# Shaping a minibinder against TusD

TusD is a subunit of a bacterial sulfurtransferase complex, here from Pseudomonadota. The site on it combines an exposed strand, a neighboring helix and the residues around their ends.

Target sequence: MKLAIMVNGDPFTHQAAGTAYHFSRAALQKGHEILRVFFYHNGVHAGTRLNVAPQDESDLPGLWHELGAQYGLDLAVCVSAAQRRGVLDSREAQRHGKDGDNLAPGFRIAGLGQLIEAGIDAERLVVFGD

Starting binder, 63 residues: MRVEETIRENADGSVTLTFYAESFKEPVVVRFYTPDGKGSIADLMELIAILREVLAEEARRLQ

Here is the predicted structure of the unmutated complex.
């Protein structure tokens, strides 16, 4: 089955963000296809490389990168939601006159239209969190 | 640890599941859309079964 995934919850404080990762991994292991994982609202924090997870907690940004590398996932971070929350790639940082960037490996900045595109192309869209 | 759930069909034809457990930080809300409205019930039930298994494991891990 072809899936699109939308993640709205913060990976550090919201239960649904962890659920989204584990669901995606389980779906891939069962042979389903994930066309795109789209990170929106507070979900954009999954795309930071500057988080520090306590030793006894999961590093969801790292887990998403690892899963994306394993299955060739398209991990898209909403550009407007990311800008509002201080998540930038090098191009966005330069464009806005910032002295640093923090987008993690395996993620890309994308417009909301790419969620809509994935939703049209997928058989199911699964949305985690409000 | 027991995981409880509710299921709601929304006006747009999407289905929302909400999962509760004492070990969860907050209820987990998951919404399933069929973009063209043509998705099969069998496919939906398979995705829900995966979700149920994932959340049961999460509830056990969090204790």
């Amino acid at each position: 089955m072809k899936l699109a995934i939308m993640v709205n919850g913060d990976p550090f404080t919201h239960q649904a963000a962890g659920t989204a990762y584990h669901f995606s991994r389980a779906a891939l292991q069962k042979g389903h296809e994930i066309l795109r994982v789209f990170f929106y609202h507070n979900g954009v924090h999954a795309g930071t490389r500057l988080n520090v997870a306590p030793q006894d907690e999961s590093d969801l940004p790292g887990l998403w990168h690892e899963l994306g590398a394993q299955y060739g996932l398209d991990l898209a971070v909403c550009v407007s939601a990311a800008q509002r929350r201080g998540v930038l790639d090098s191009r966005e940082a330069q464009r806005h006159g910032k002295d640093g960037d923090n987008l993690a490996p395996g993620f890309r900045i994308a417009g909301l239209g790419q969620l809509i595109e994935a939703g049209i192309d997928a058989e199911r869209l699964v949305v985690f969190g409000d | 640890m027991r995981v409880e759930e509710t299921i709601r069909e929304n006006a747009d034809g999407s289905v929302t599941l909400t999962f509760y457990a004492e070990s969860f930080k907050e209820p987990v809300v998951v919404r399933f859309y069929t973009p063209d409205g043509k998705g099969s019930i069998a496919d939906l039930m398979e995705l829900i079964a995966i979700l149920r298994e994932v959340l049961a494991e999460e509830a056990r891990r969090l204790q």

The binder's third strand pairs with the target backbone at Leu125, Val127 and Gly129, while its helix lies across TusD's Thr19, His22 and Phe23. Every structure and outcome here is computed, and none rests on a binding measurement. Each design is built from the best one so far, called the reference, and compared with it. All changes are in the binder.

## Lys25→Pro + Pro35→Ile

This design ranks about level with the start, which remains the reference. Proline at loop position 25 gives up hydrogen bonds to TusD's Phe12 and Gln15. Beyond the strand's other end, the new isoleucine lies along target residues 122–125 and bonds to the backbone of Glu123. The loss and gain may cancel.

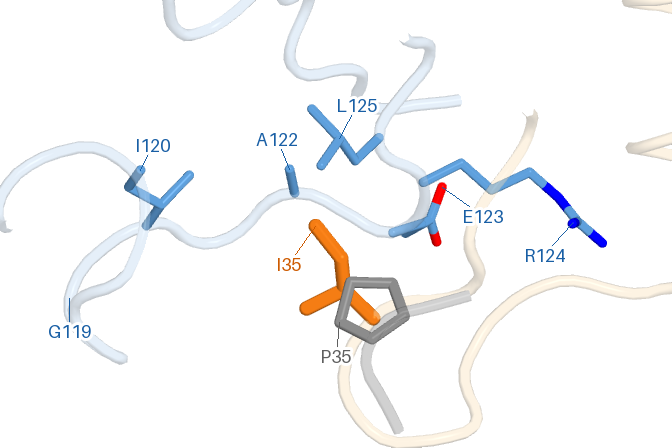
Pro35→Ile near TusD's Gly119 and Glu123, with the old side chain gray, the new one orange and target residues blue. Throughout, dashed lines are the polar contacts of just the one model drawn; the text goes by what most predictions agree on, which may be fewer bonds.

## Tyr33→Ile + Ser40→Thr

Predicted binding is essentially unchanged, and neither change is kept. Isoleucine preserves the strand's pairing with TusD's Leu125 but loses tyrosine's contact with Val127. Loop position 40 bonds to the target's Arg124 through its backbone, which serine and threonine can both do.

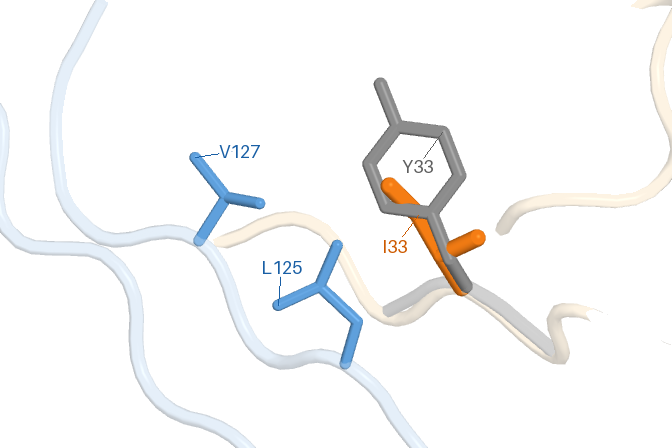
Tyr33→Ile beside TusD's Leu125 and Val127.

## Val29→Leu + Ile50→Tyr

The pair ranks worse. Leucine keeps the strand's backbone bond to TusD's Gly129. On the binder helix, tyrosine retains target contacts at Phe23 and Kro30's side of the site, adds Ala27 and hydrogen-bonds to His32. These richer contacts do not explain the decline.

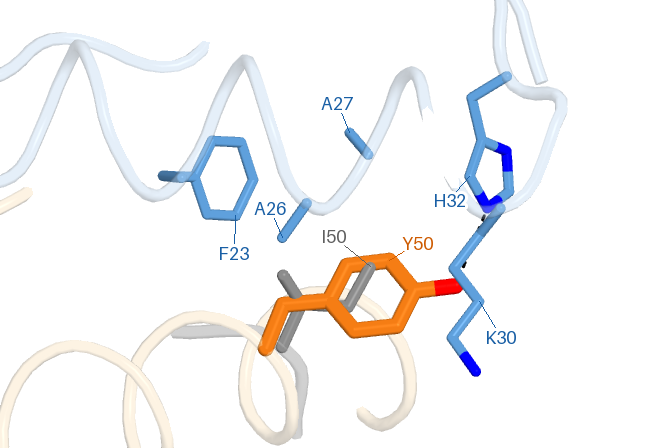
Ile50→Tyr among TusD's Phe23, Ala27, Lys30 and His32.

## Phe24→Asn + Arg61→Tyr

This design comes out far behind in the prediction. The loop's phenylalanine rests against TusD's Gln15, whereas asparagine offers a hydrogen bond instead. Near the helix end, tyrosine loses arginine's faint contact with the target's His22. A polar bond that competes with water may be a poor substitute for ring packing, though neither change is tested alone.

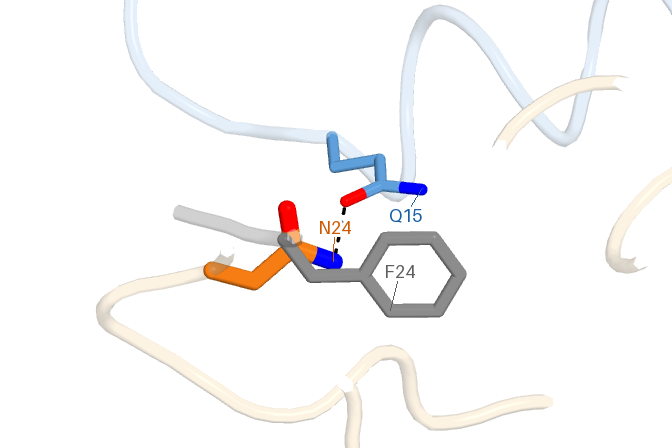
Phe24→Asn beside TusD's Gln15.

## Val28→Phe + Gly39→Tyr

Together these are predicted to impair binding. Phenylalanine on the strand meets the same target residues as valine: Gln15, Ala16 and Thr19. Tyrosine leans on TusD's Arg124, which glycine only grazes. Crowding at 28 or loss of a flexible loop glycine could be responsible.

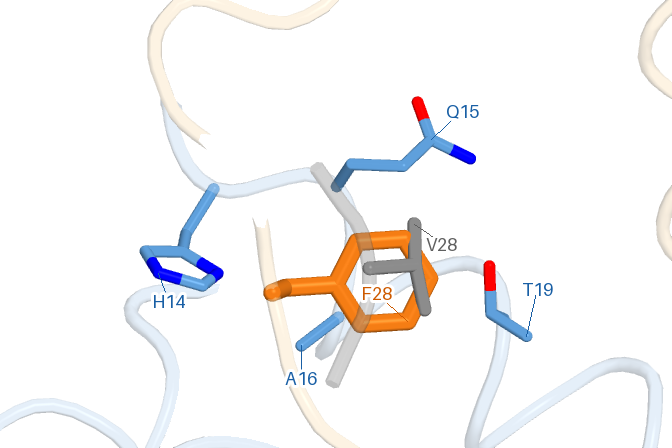
Val28→Phe facing TusD's Gln15, Ala16 and Thr19.

## Phe32→Pro + Leu47→His

The result ranks far worse. Proline, usually a poor fit within a strand, loses phenylalanine's contact with TusD's Val126. Histidine on the helix loses the target's Leu3 and bonds to its Arg124, which lets go of binder residues Thr34 and Ser40. Both changes plausibly disrupt the interface's nonpolar center.

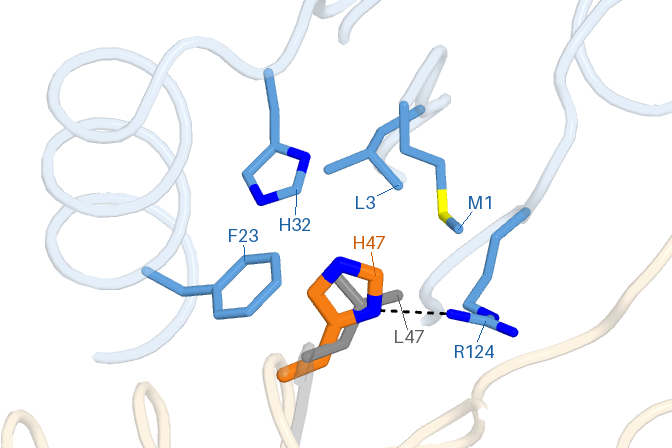
Leu47→His among TusD's Met1, Leu3, Phe23 and Arg124.

## Arg31→Phe + Val54→Lys

These changes are predicted to impair binding sharply. Phenylalanine keeps the strand's backbone bond to TusD's Val127 and adds packing there, while lysine on the helix reaches the target's Ala26 as well as His22. The contacts offer no clear reason for so large a drop.

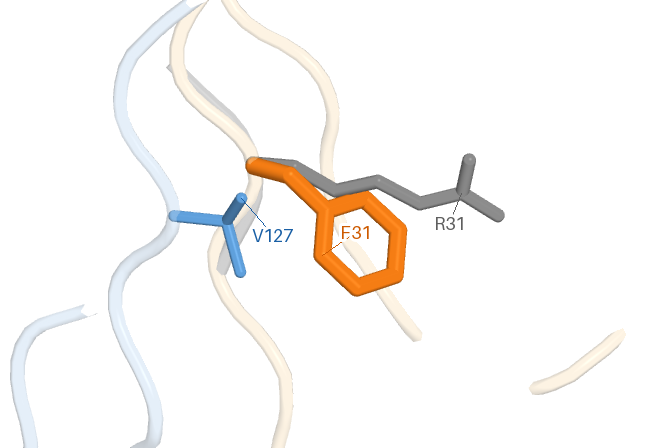
Arg31→Phe beside TusD's Val127.

## Tyr33→Ile + Ser40→Thr + Asp43→Ser

The ranking hardly moves, so the reference stays. Positions 33 and 40 behave as before. Serine on the helix remains against TusD's Met1 and adds a hydrogen bond to its Arg124, but the binder's Pro35 slips off target Gly119.

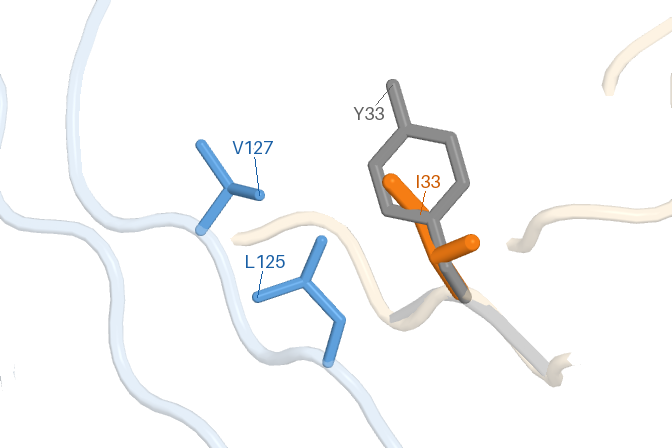
Tyr33→Ile with TusD's Leu125 and Val127.

## Phe32→Leu + Leu47→Trp + Leu51→Tyr

This combination falls far behind in the prediction. The original residues cover a nonpolar target patch that includes Leu3, Phe23 and Val126. The altered binder cannot be placed reliably, so its contacts are unknown. The bulky new helix residues may simply not fit.

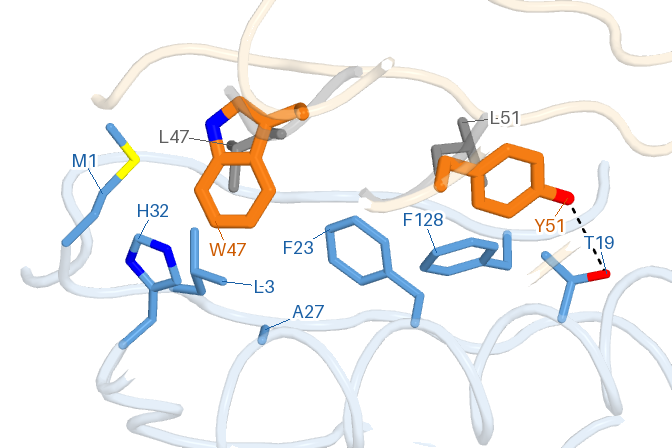
Leu47→Trp + Leu51→Tyr with TusD's Leu3, Phe23 and Phe128.

## Phe24→Ser + Val29→Tyr + Gly39→Glu

The design ranks far worse. Tyrosine reaches TusD's Asp130 and glutamate forms a salt bridge with its Arg124, but serine loses the packing against target Gln15. Nearby, the binder's Glu26 and Val28 also lose contacts. This second setback without Phe24 suggests that its ring steadies this end of the interface.

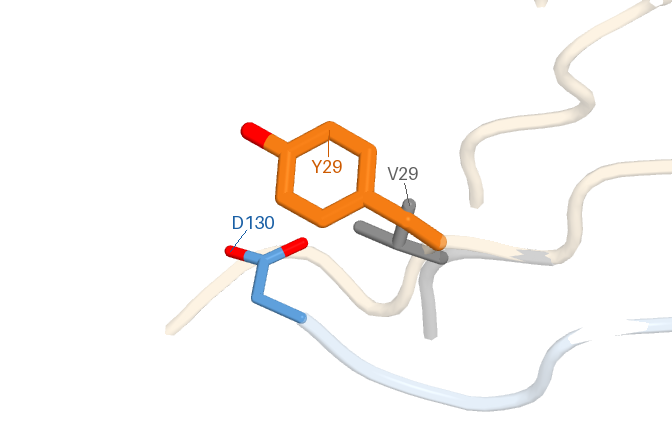
Val29→Tyr beside TusD's Asp130.

## Tyr33→Asn + Leu47→Ile

In the prediction, this pair comes out behind. Asparagine adds a hydrogen bond to the backbone of TusD's Leu125 but no longer touches Val127. Isoleucine, which branches closer to the backbone than leucine, misses the target's Leu3. Histidine misses it too, hinting that leucine's shape matters here.

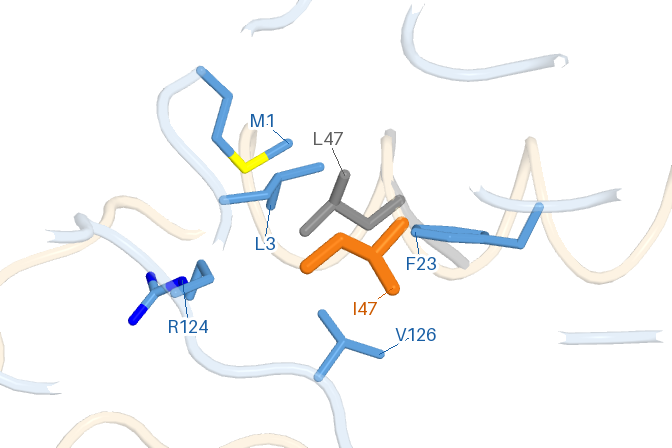
Leu47→Ile among TusD's Met1, Leu3, Phe23 and Arg124.

## Tyr33→Ile + Pro35→Ile

This design ranks better and becomes the reference. The binder's Ile33, a residue type well suited to strands, stays paired with TusD's Leu125. Position 35 keeps target Gly119 and trades Glu123 for Ile120, a natural partner for a nonpolar side chain. Each change has appeared in a design that ranked level, so the benefit may need both, or their earlier companions may have masked it.

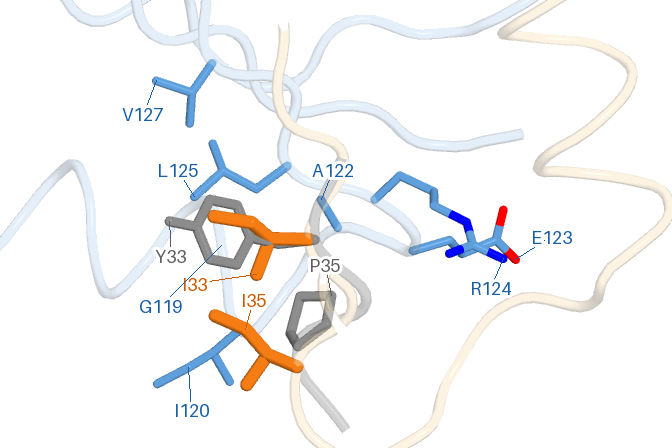
Tyr33→Ile + Pro35→Ile near TusD's Gly119, Ile120 and Leu125.

## Val28→Ser + Thr34→Arg + Ile50→Val

Against the new reference, these changes rank far worse. Serine loses valine's hold on TusD's Gln15, Ala16 and Thr19, and the shorter residue at 50 loses target Ala26 and Ala27. The binder shifts, with position 34 now pairing with TusD's Val127 and the bond to its Gly129 gone. Reduced packing, or repulsion between the new arginine and target Arg124, may push the strand out of register.

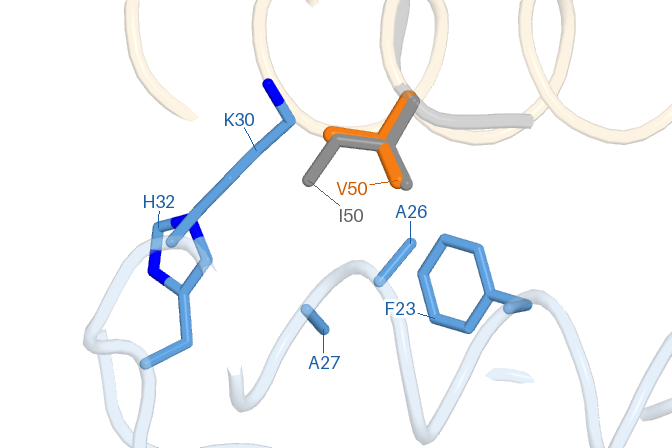
Ile50→Val facing TusD's Phe23, Ala26, Ala27 and Lys30.

## Phe32→Met + Leu51→Tyr

The pair is predicted to impair binding greatly. Tyrosine touches TusD's Thr19 and Phe128 as well as Phe23, but the binder moves again. Methionine lands on target Gly129 and Asp130 instead of Val126, and the binder's Phe24 and Val28 leave TusD's Gln15. The new contacts seem to come at the expense of the original fit.

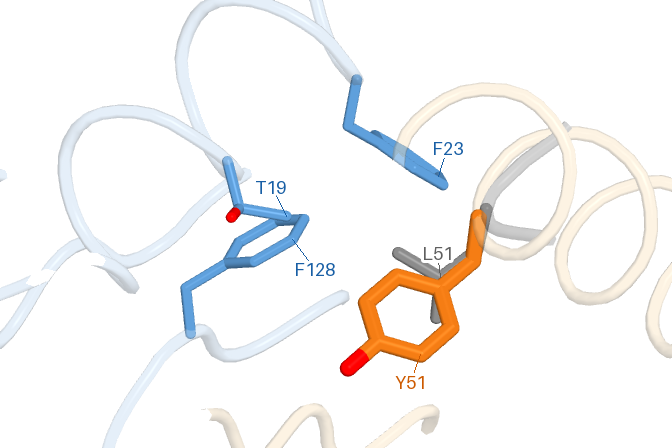
Leu51→Tyr among TusD's Thr19, Phe23 and Phe128.

## Glu26→Lys + Phe32→Leu + Ile50→Tyr

The prediction puts this design far behind. Lysine in the loop bonds to TusD's His14 instead of the Gln15 backbone. Leucine still meets target Val126, and tyrosine again reaches His32, while the binder's Leu44 loses TusD's Arg124. No single cause is isolated, but both designs carrying Tyr50 lose ground.

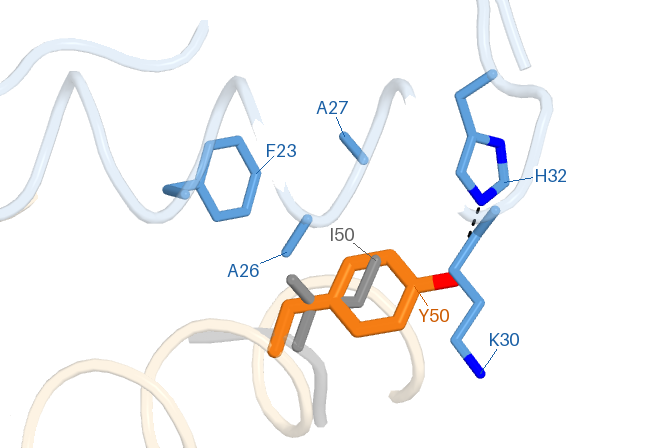
Ile50→Tyr near TusD's Phe23, Lys30 and His32.

## Ser23→Val + Thr34→Asp

This design comes out ahead in the prediction, and both loop changes carry forward. Binder position 23 has no lasting target contact before or after. Aspartate loses threonine's hydrogen bond to TusD's Arg124 and only brushes it, while the binder's Ile35 gains packing on target Ala122 and Glu123 and a backbone bond to the latter. The benefit may be indirect, through loop shape or a favorable nearby charge.

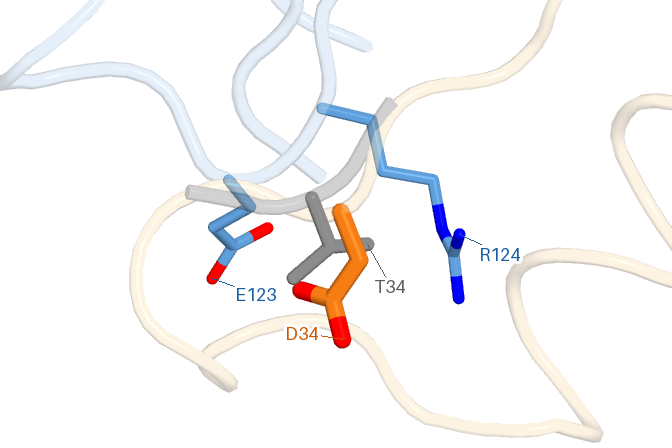
Thr34→Asp beside TusD's Glu123 and Arg124.

## Asp36→Leu + Ser40→Thr + Ile41→Glu

These changes are predicted to improve binding, and all are kept. Leucine settles against TusD's Ile120, which aspartate scarcely reaches. Threonine retains the backbone bond to target Arg124, and glutamate on the helix makes no stable contact.

Around them, the binder's Asp34 forms a salt bridge with TusD's Arg124, and binder Lys38 bonds to the backbone of target Asp121, although Ile35 gives up its recently added contacts. Nonpolar packing and charge pairing probably both help, but their shares cannot be separated.

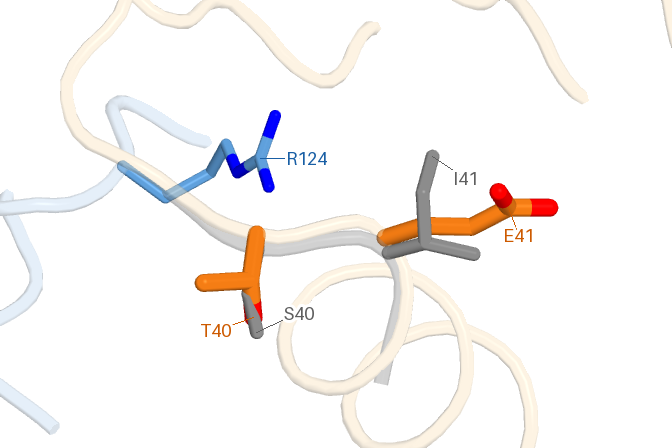
Ser40→Thr + Ile41→Glu near TusD's Arg124.

## The resulting binder

That last design is the best overall, ranking far better than the start with a confidently predicted interface. It carries Ser23→Val + Tyr33→Ile + Thr34→Asp + Pro35→Ile + Asp36→Leu + Ser40→Thr + Ile41→Glu.

Final sequence: MRVEETIRENADGSVTLTFYAEVFKEPVVVRFIDILGKGTEADLMELIAILREVLAEEARRLQ

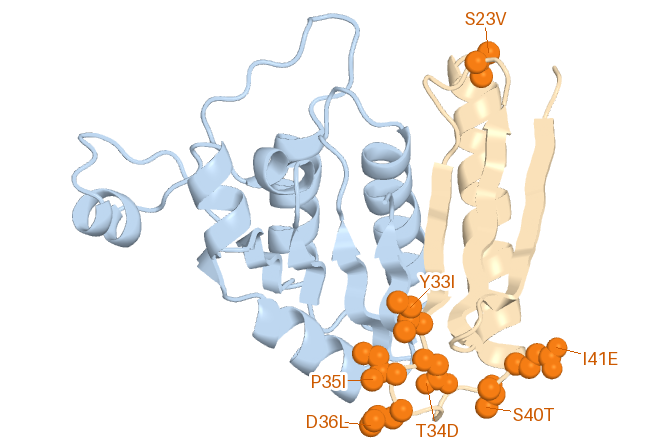
The final complex, with TusD pale blue, the binder pale orange and side chains that differ from the start as orange spheres.

## What TusD wants from a binder

The predictions favor a strand held in register, with binder positions 29, 31 and 33 paired to TusD's Gly129, Val127 and Leu125. Around it they favor closely fitted nonpolar side chains: the binder's Phe24 and Val28 by target Gln15, Phe32 on target Val126, and Leu47, Ile50 and Leu51 around target Phe23, with Leu47 also reaching TusD's Leu3.

The predicted gains cluster at the strand's end and the following loop. They favor isoleucine at 33, aliphatic residues at 35 and 36 against TusD's Ile120, and aspartate at 34 opposite its Arg124.

Because changes come in groups, the warnings are inferences. The predictions argue against small polar residues at 24 or 28, replacing Phe32, and placing rings at 28, 47, 50 or 51, even when a larger side chain touches more of the target.